# A minibinder along the strand edge of a Deinococcus ATPase

The starting design was an 82-residue minibinder that laid its third strand alongside a short strand of its target, a chromosome segregation ATPase from Deinococcus. All structures and binding outcomes here were computed rather than measured.

Target sequence: MDEAELRELIEALYKASTDNKRLLAAQLEGDSSELLEAYVKALQKCFDPKKSELKVAPVRKALQNYLRVASPLEALQAKIRYVRTALAYWDKVAYWTEQHDTALGNMFEEITQGTLQYTEHQDLLESVHKLGQEFIAQEKKYGYFGWQVEIYRSFEDKLDVNT

Starting binder: GPPEVRVSRNEKGNAVVRYGGFIMVIPVDADREFLELQGEHLADIIKDREALEEALEELLNYLSEEHVEIIREAVEERVRRR

Binder residues Gly21, Ile23 and Val25 made backbone hydrogen bonds with target Glu98, Trp96 and Ala94, respectively. On one side of this pairing, the binder's first helix covered target Val93 and Tyr95. On the other, binder Asn10, Lys12 and Asn14 met the end of a target helix and the following loop, from Lys140 to Gly143. Each variant was built on the best design so far, the incumbent, and compared with it.

## Around the end of the target helix

K12Y/M24Y replaced a loop lysine that lay against target Lys140 and Gly143, and a third-strand methionine that touched target Tyr95. The variant was far inferior by the score. It could not be placed reliably on the target. The rigid rings may have been hard to accommodate, but neither mutation was tested alone.

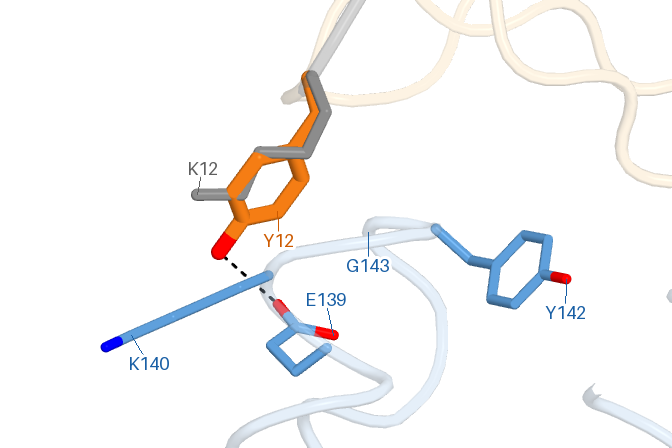
K12Y near target Lys140, Tyr142 and Gly143, with the old side chain gray, the new one orange and target residues blue. The close-ups each come from a single predicted structure, whose polar contacts are dashed; the discussion ignores those that don't recur across predictions.

N14E changed a second-strand asparagine that hydrogen-bonded to the backbone of target Lys141 and Tyr142. Predicted affinity decreased sharply, and no dependable binding arrangement emerged. Helix ends like this one expose carbonyl oxygens, which probably suit an amide donor better than a longer, negatively charged glutamate.

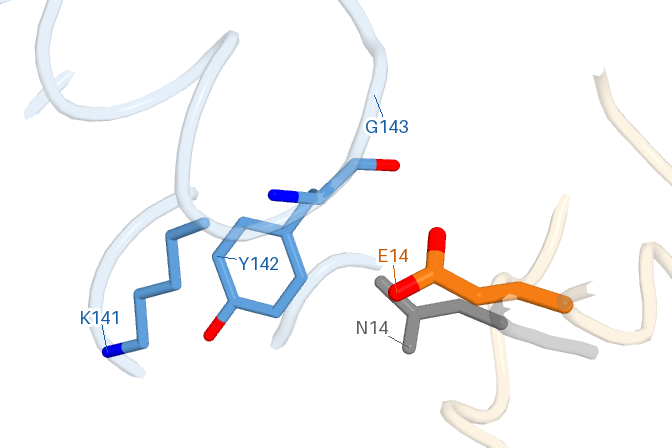
N14E beside target Lys141, Tyr142 and Gly143.

## The binder's helices and pairing strand

R78Y altered a third-helix arginine that had no lasting contact with the target. Predicted binding was essentially unchanged, and the starting design remained the incumbent. The tyrosine did not engage the target either.

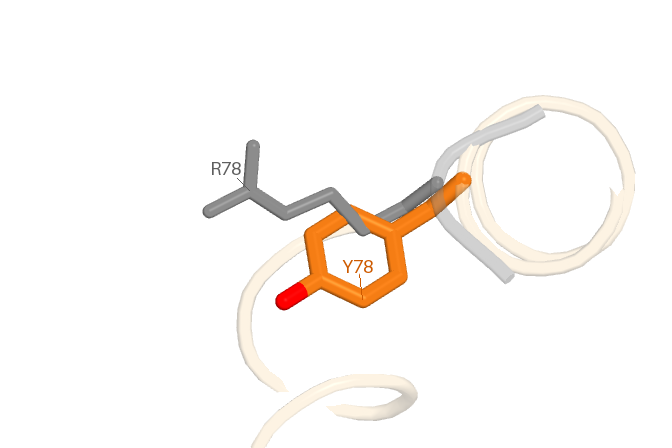
R78Y, with no target residue close enough to draw.

F22L/F34W exchanged two phenylalanines, one on the third strand against target Leu54 and Thr97, the other on the first helix against target Val93. The pair was predicted to impair binding. Leu22 kept only the Thr97 contact, while Trp34 touched target Lys92 and Val93, and binder Leu37 lost contact with Val93. Either the smaller leucine or crowding by tryptophan could have been responsible.

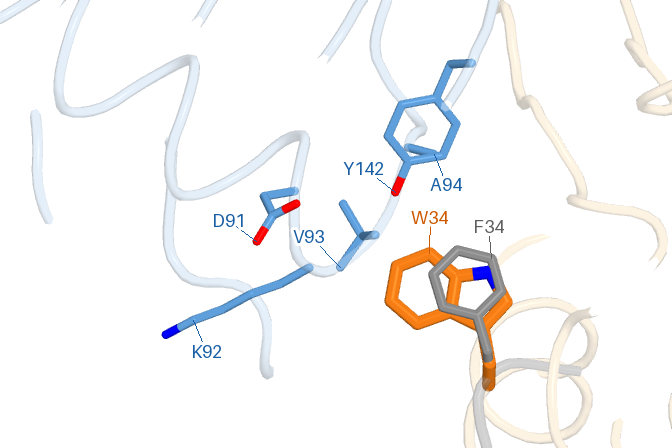
F34W near target Lys92, Val93 and Ala94.

K12S/I23P changed the loop lysine beside target Lys140 and Gly143, along with the strand isoleucine that paired with target Trp96 and rested against Glu98 and Tyr144. Predicted affinity decreased greatly, with no reliable placement of the binder. Proline lacks a backbone NH and likely disrupted strand pairing, though the serine may have contributed.

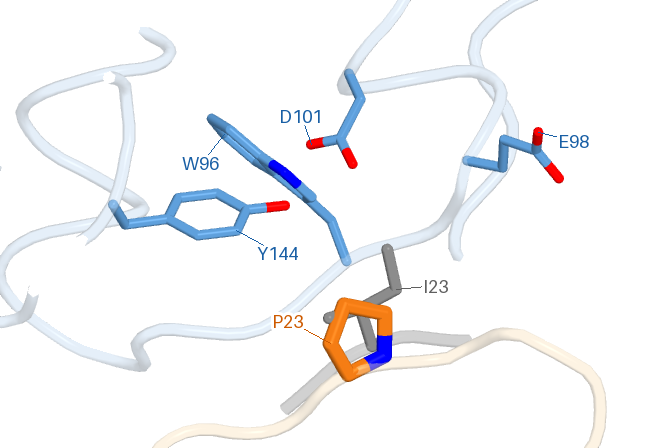
I23P near target Trp96, Glu98 and Tyr144.

Q38R replaced a first-helix glutamine that hydrogen-bonded to the backbone of target Val93. By the score, this variant was far inferior. Arginine kept that bond and leaned against Val93, while binder Leu37 lost its contact there. The larger side chain may have disturbed the helix's fit, although the contacts hardly explain so large a drop.

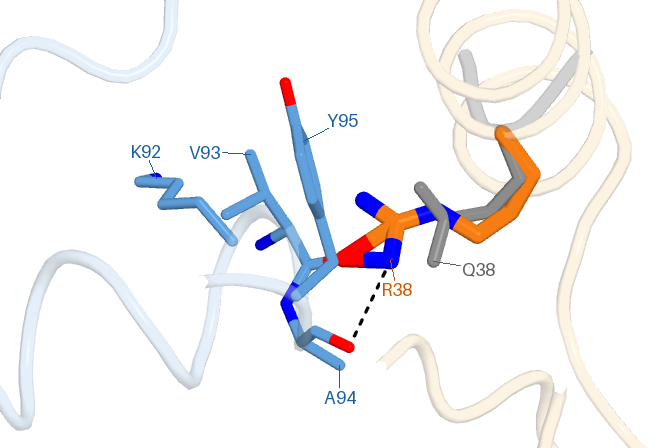
Q38R beside target Val93, Ala94 and Tyr95.

## The first and third strands

N10D put an acid in place of the first-strand amide that hydrogen-bonded to the backbone of target Tyr142. Predicted affinity decreased. Asp10 only grazed target Tyr142 and Gly143, probably because a carboxylate cannot donate the hydrogen bond.

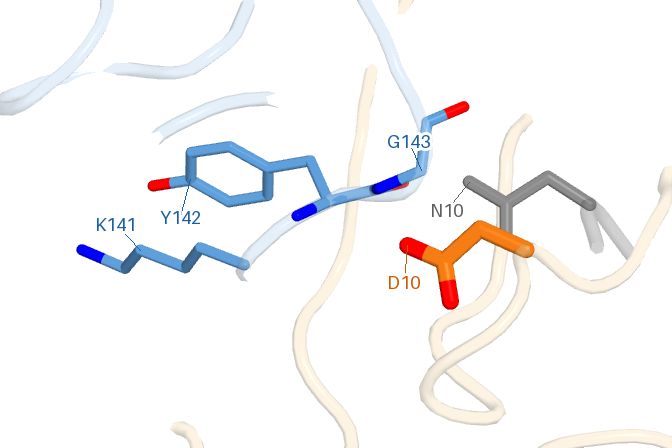
N10D beside target Lys141, Tyr142 and Gly143.

F22H changed the strand phenylalanine lying against target Leu54 and Thr97. It was predicted to improve binding and became the incumbent. His22 touched target Tyr95 and Thr97, and binder Phe34 gained contact with target Ala94. The smaller, polar ring may have let this particular design settle more closely against the target strand.

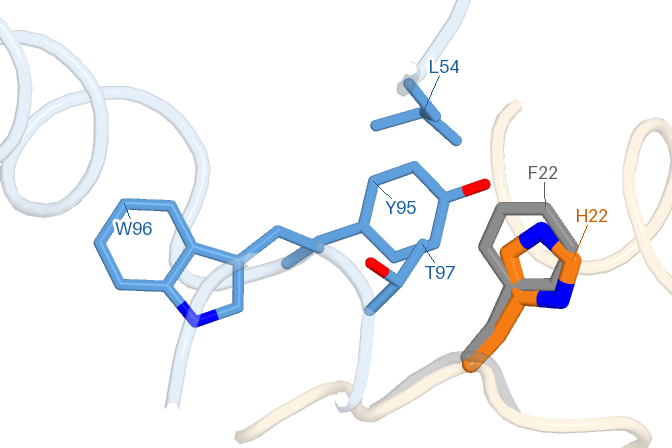
F22H among target Leu54, Tyr95 and Thr97.

I23T, made with His22 in place, altered the isoleucine that paired with target Trp96 and contacted Glu98 and Tyr144. Predicted affinity decreased steeply. Threonine preserved the pairing and the Tyr144 contact but no longer reached Glu98. Since threonine also suits strands, the loss of nonpolar bulk was the likelier cause.

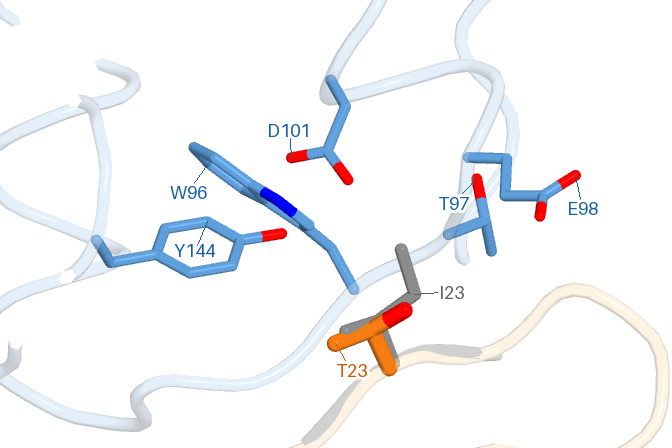
I23T near target Trp96, Glu98 and Tyr144.

## Both flanks of the target strand

I45E introduced a charge where a first-helix isoleucine touched target Tyr95. The variant was inferior by the score. Glu45 reached target Leu54 as well as Tyr95, but binder Asn10 lost a hydrogen bond that it made to the backbone of target Gly143 in the incumbent. Partly burying a carboxylate against hydrophobic side chains was probably costly.

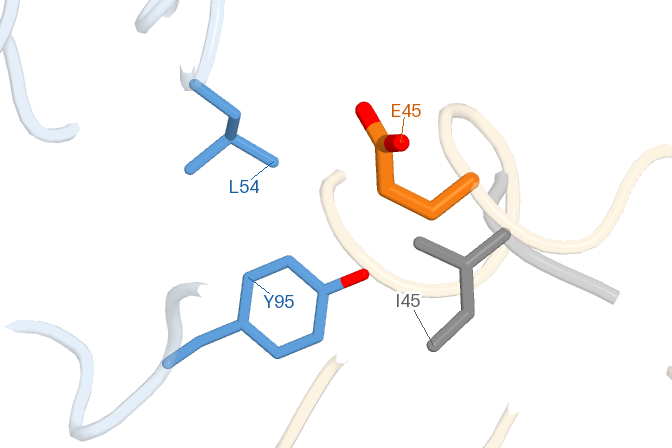
I45E beside target Leu54 and Tyr95.

N10S/I23S shortened both the asparagine bonded to target Tyr142 and Gly143 and the isoleucine that met target Trp96, Glu98 and Tyr144. Together they were predicted to impair binding severely. Ser10 only brushed Tyr142, Ser23 engaged only Trp96, and binder Asn14 lost its bond to Tyr142. A new hydrogen bond between binder Asp44 and target Ser52 apparently could not compensate.

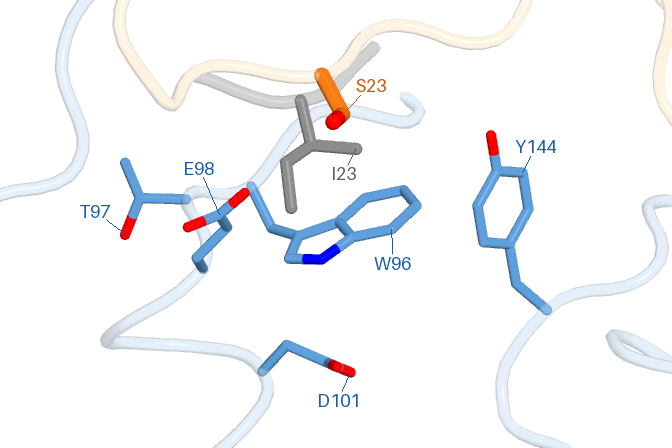
I23S near target Trp96, Glu98 and Tyr144.

I23R/F34I replaced that same isoleucine and the helix phenylalanine covering target Val93 and Ala94. The result was far inferior by the score, and the modelled complex was too uncertain to read. A long, charged side chain on the strand, the missing ring on the helix, or both may have spoiled the fit.

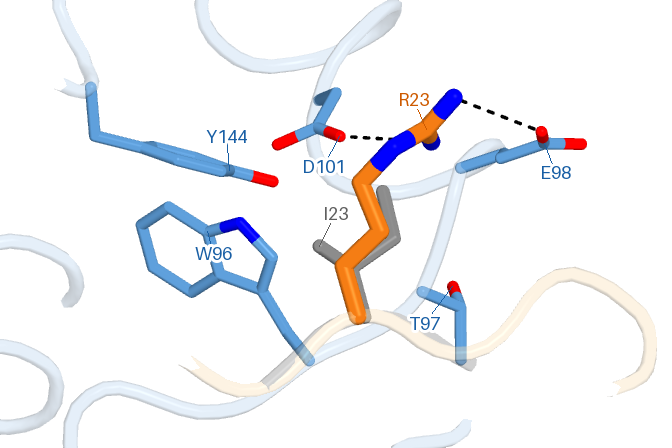
I23R near target Trp96, Glu98, Asp101 and Tyr144.

N10H/H41M changed the asparagine bonded to target Tyr142 and Gly143, and a first-helix histidine resting on target Val93 and Tyr95. Predicted affinity decreased. His10 kept the Gly143 bond and touched target Tyr144 but lost the Tyr142 bond. Met41 retained both neighbours, and binder His22 gained a hydrogen bond to Tyr95. Binder Glu11 also came close to target Glu139, so charge repulsion may have added to the cost of the lost bond.

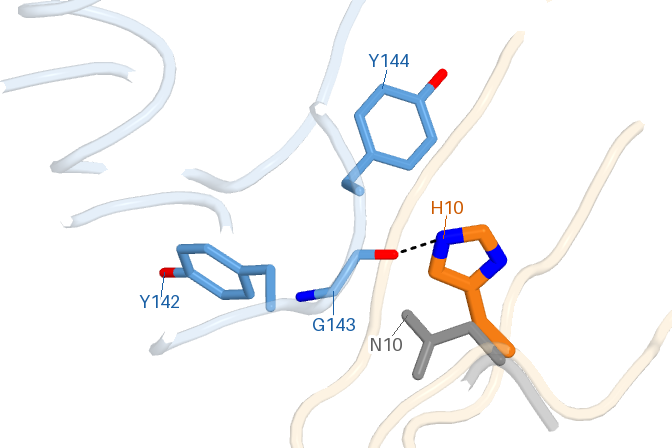
N10H beside target Tyr142, Gly143 and Tyr144.

## From target Val93 to Glu98

G21D/H41I replaced the loop glycine that paired with target Glu98 and the histidine over target Val93 and Tyr95. The variant was superior by the score, and both mutations joined F22H in the incumbent. Asp21 kept the backbone bond and added contact with target Thr97 and Glu98, while Ile41 kept the histidine's partners. Binder His22 hydrogen-bonded to Tyr95, and binder Asp44 touched target Ser52. Extra contact at the loop or a more hydrophobic helix face could explain the gain, but their effects were not separated.

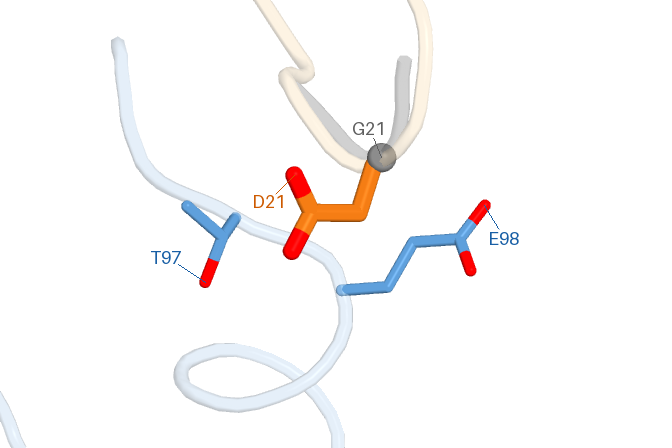
G21D beside target Thr97 and Glu98.

P2L/Q38V changed a loop proline with no persistent target contact and the glutamine bonded to the backbone of target Val93. The pair was predicted to impair binding greatly. Neither new residue engaged the target, and binder Phe34, Ile41 and Asp44 lost contacts with target Lys92, Val93 and Ser52, respectively. Losing the glutamine's bond probably loosened the helix, though an effect of P2L could not be excluded.

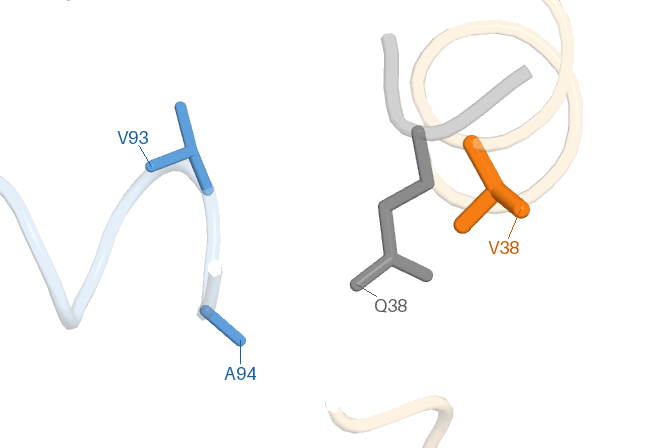
Q38V near target Val93 and Ala94.

H22F restored phenylalanine where the histidine touched and hydrogen-bonded to target Tyr95. Predicted affinity stayed about level, so the incumbent kept His22. Phe22 contacted Tyr95 without the hydrogen bond, while binder Asp44 and Ile45 lost contact with target Ser52 and Tyr95, respectively. Histidine's earlier advantage therefore seemed to depend on the surrounding residues.

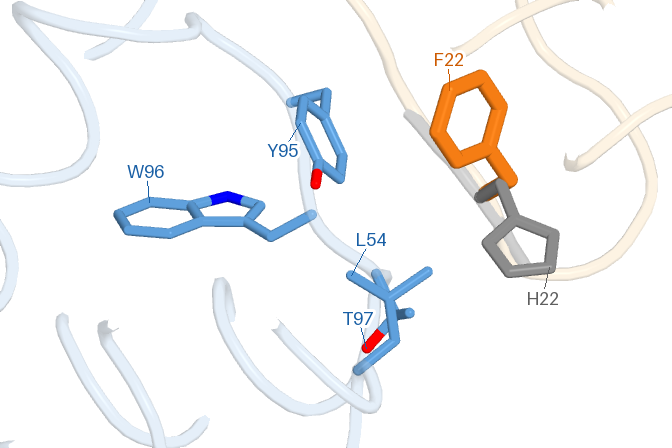
H22F among target Leu54, Tyr95 and Thr97.

## The whole interface

The best design carried G21D/F22H/H41I and was far superior to the start by the score. Its confidently modelled interface also included a salt bridge between binder Arg18 and target Glu98.

Final binder: GPPEVRVSRNEKGNAVVRYGDHIMVIPVDADREFLELQGEILADIIKDREALEEALEELLNYLSEEHVEIIREAVEERVRRR

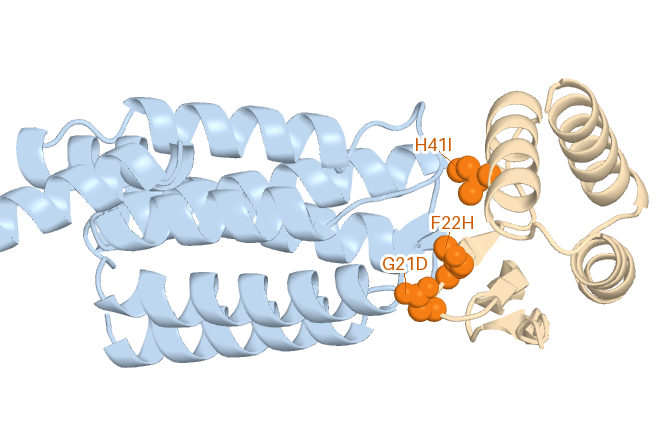
The final complex, with the target pale blue, the binder pale orange and side chains that differ from the start as orange spheres.

The predictions favored a binder strand paired with target Ala94, Trp96 and Glu98, with hydrophobic Ile23 and Val25 facing target Tyr144. Every variant that put proline, threonine, serine or arginine at binder position 23 fared far worse, although only threonine was tested alone. At the end of the target helix, the predictions preferred asparagines at binder positions 10 and 14, where amides could bond to the backbone, and disfavored acids.

On the binder's first helix, the favored combination was hydrophobic Phe34, Ile41 and Ile45 over target Val93 and Tyr95, with Gln38 reaching the backbone. Glutamate at 45 and arginine at 38 were disfavored, as was the variant with valine at 38. There was more freedom at the start of the pairing strand, where binder position 21 accepted aspartate alongside Ile41, and position 22 then took histidine or phenylalanine about equally well.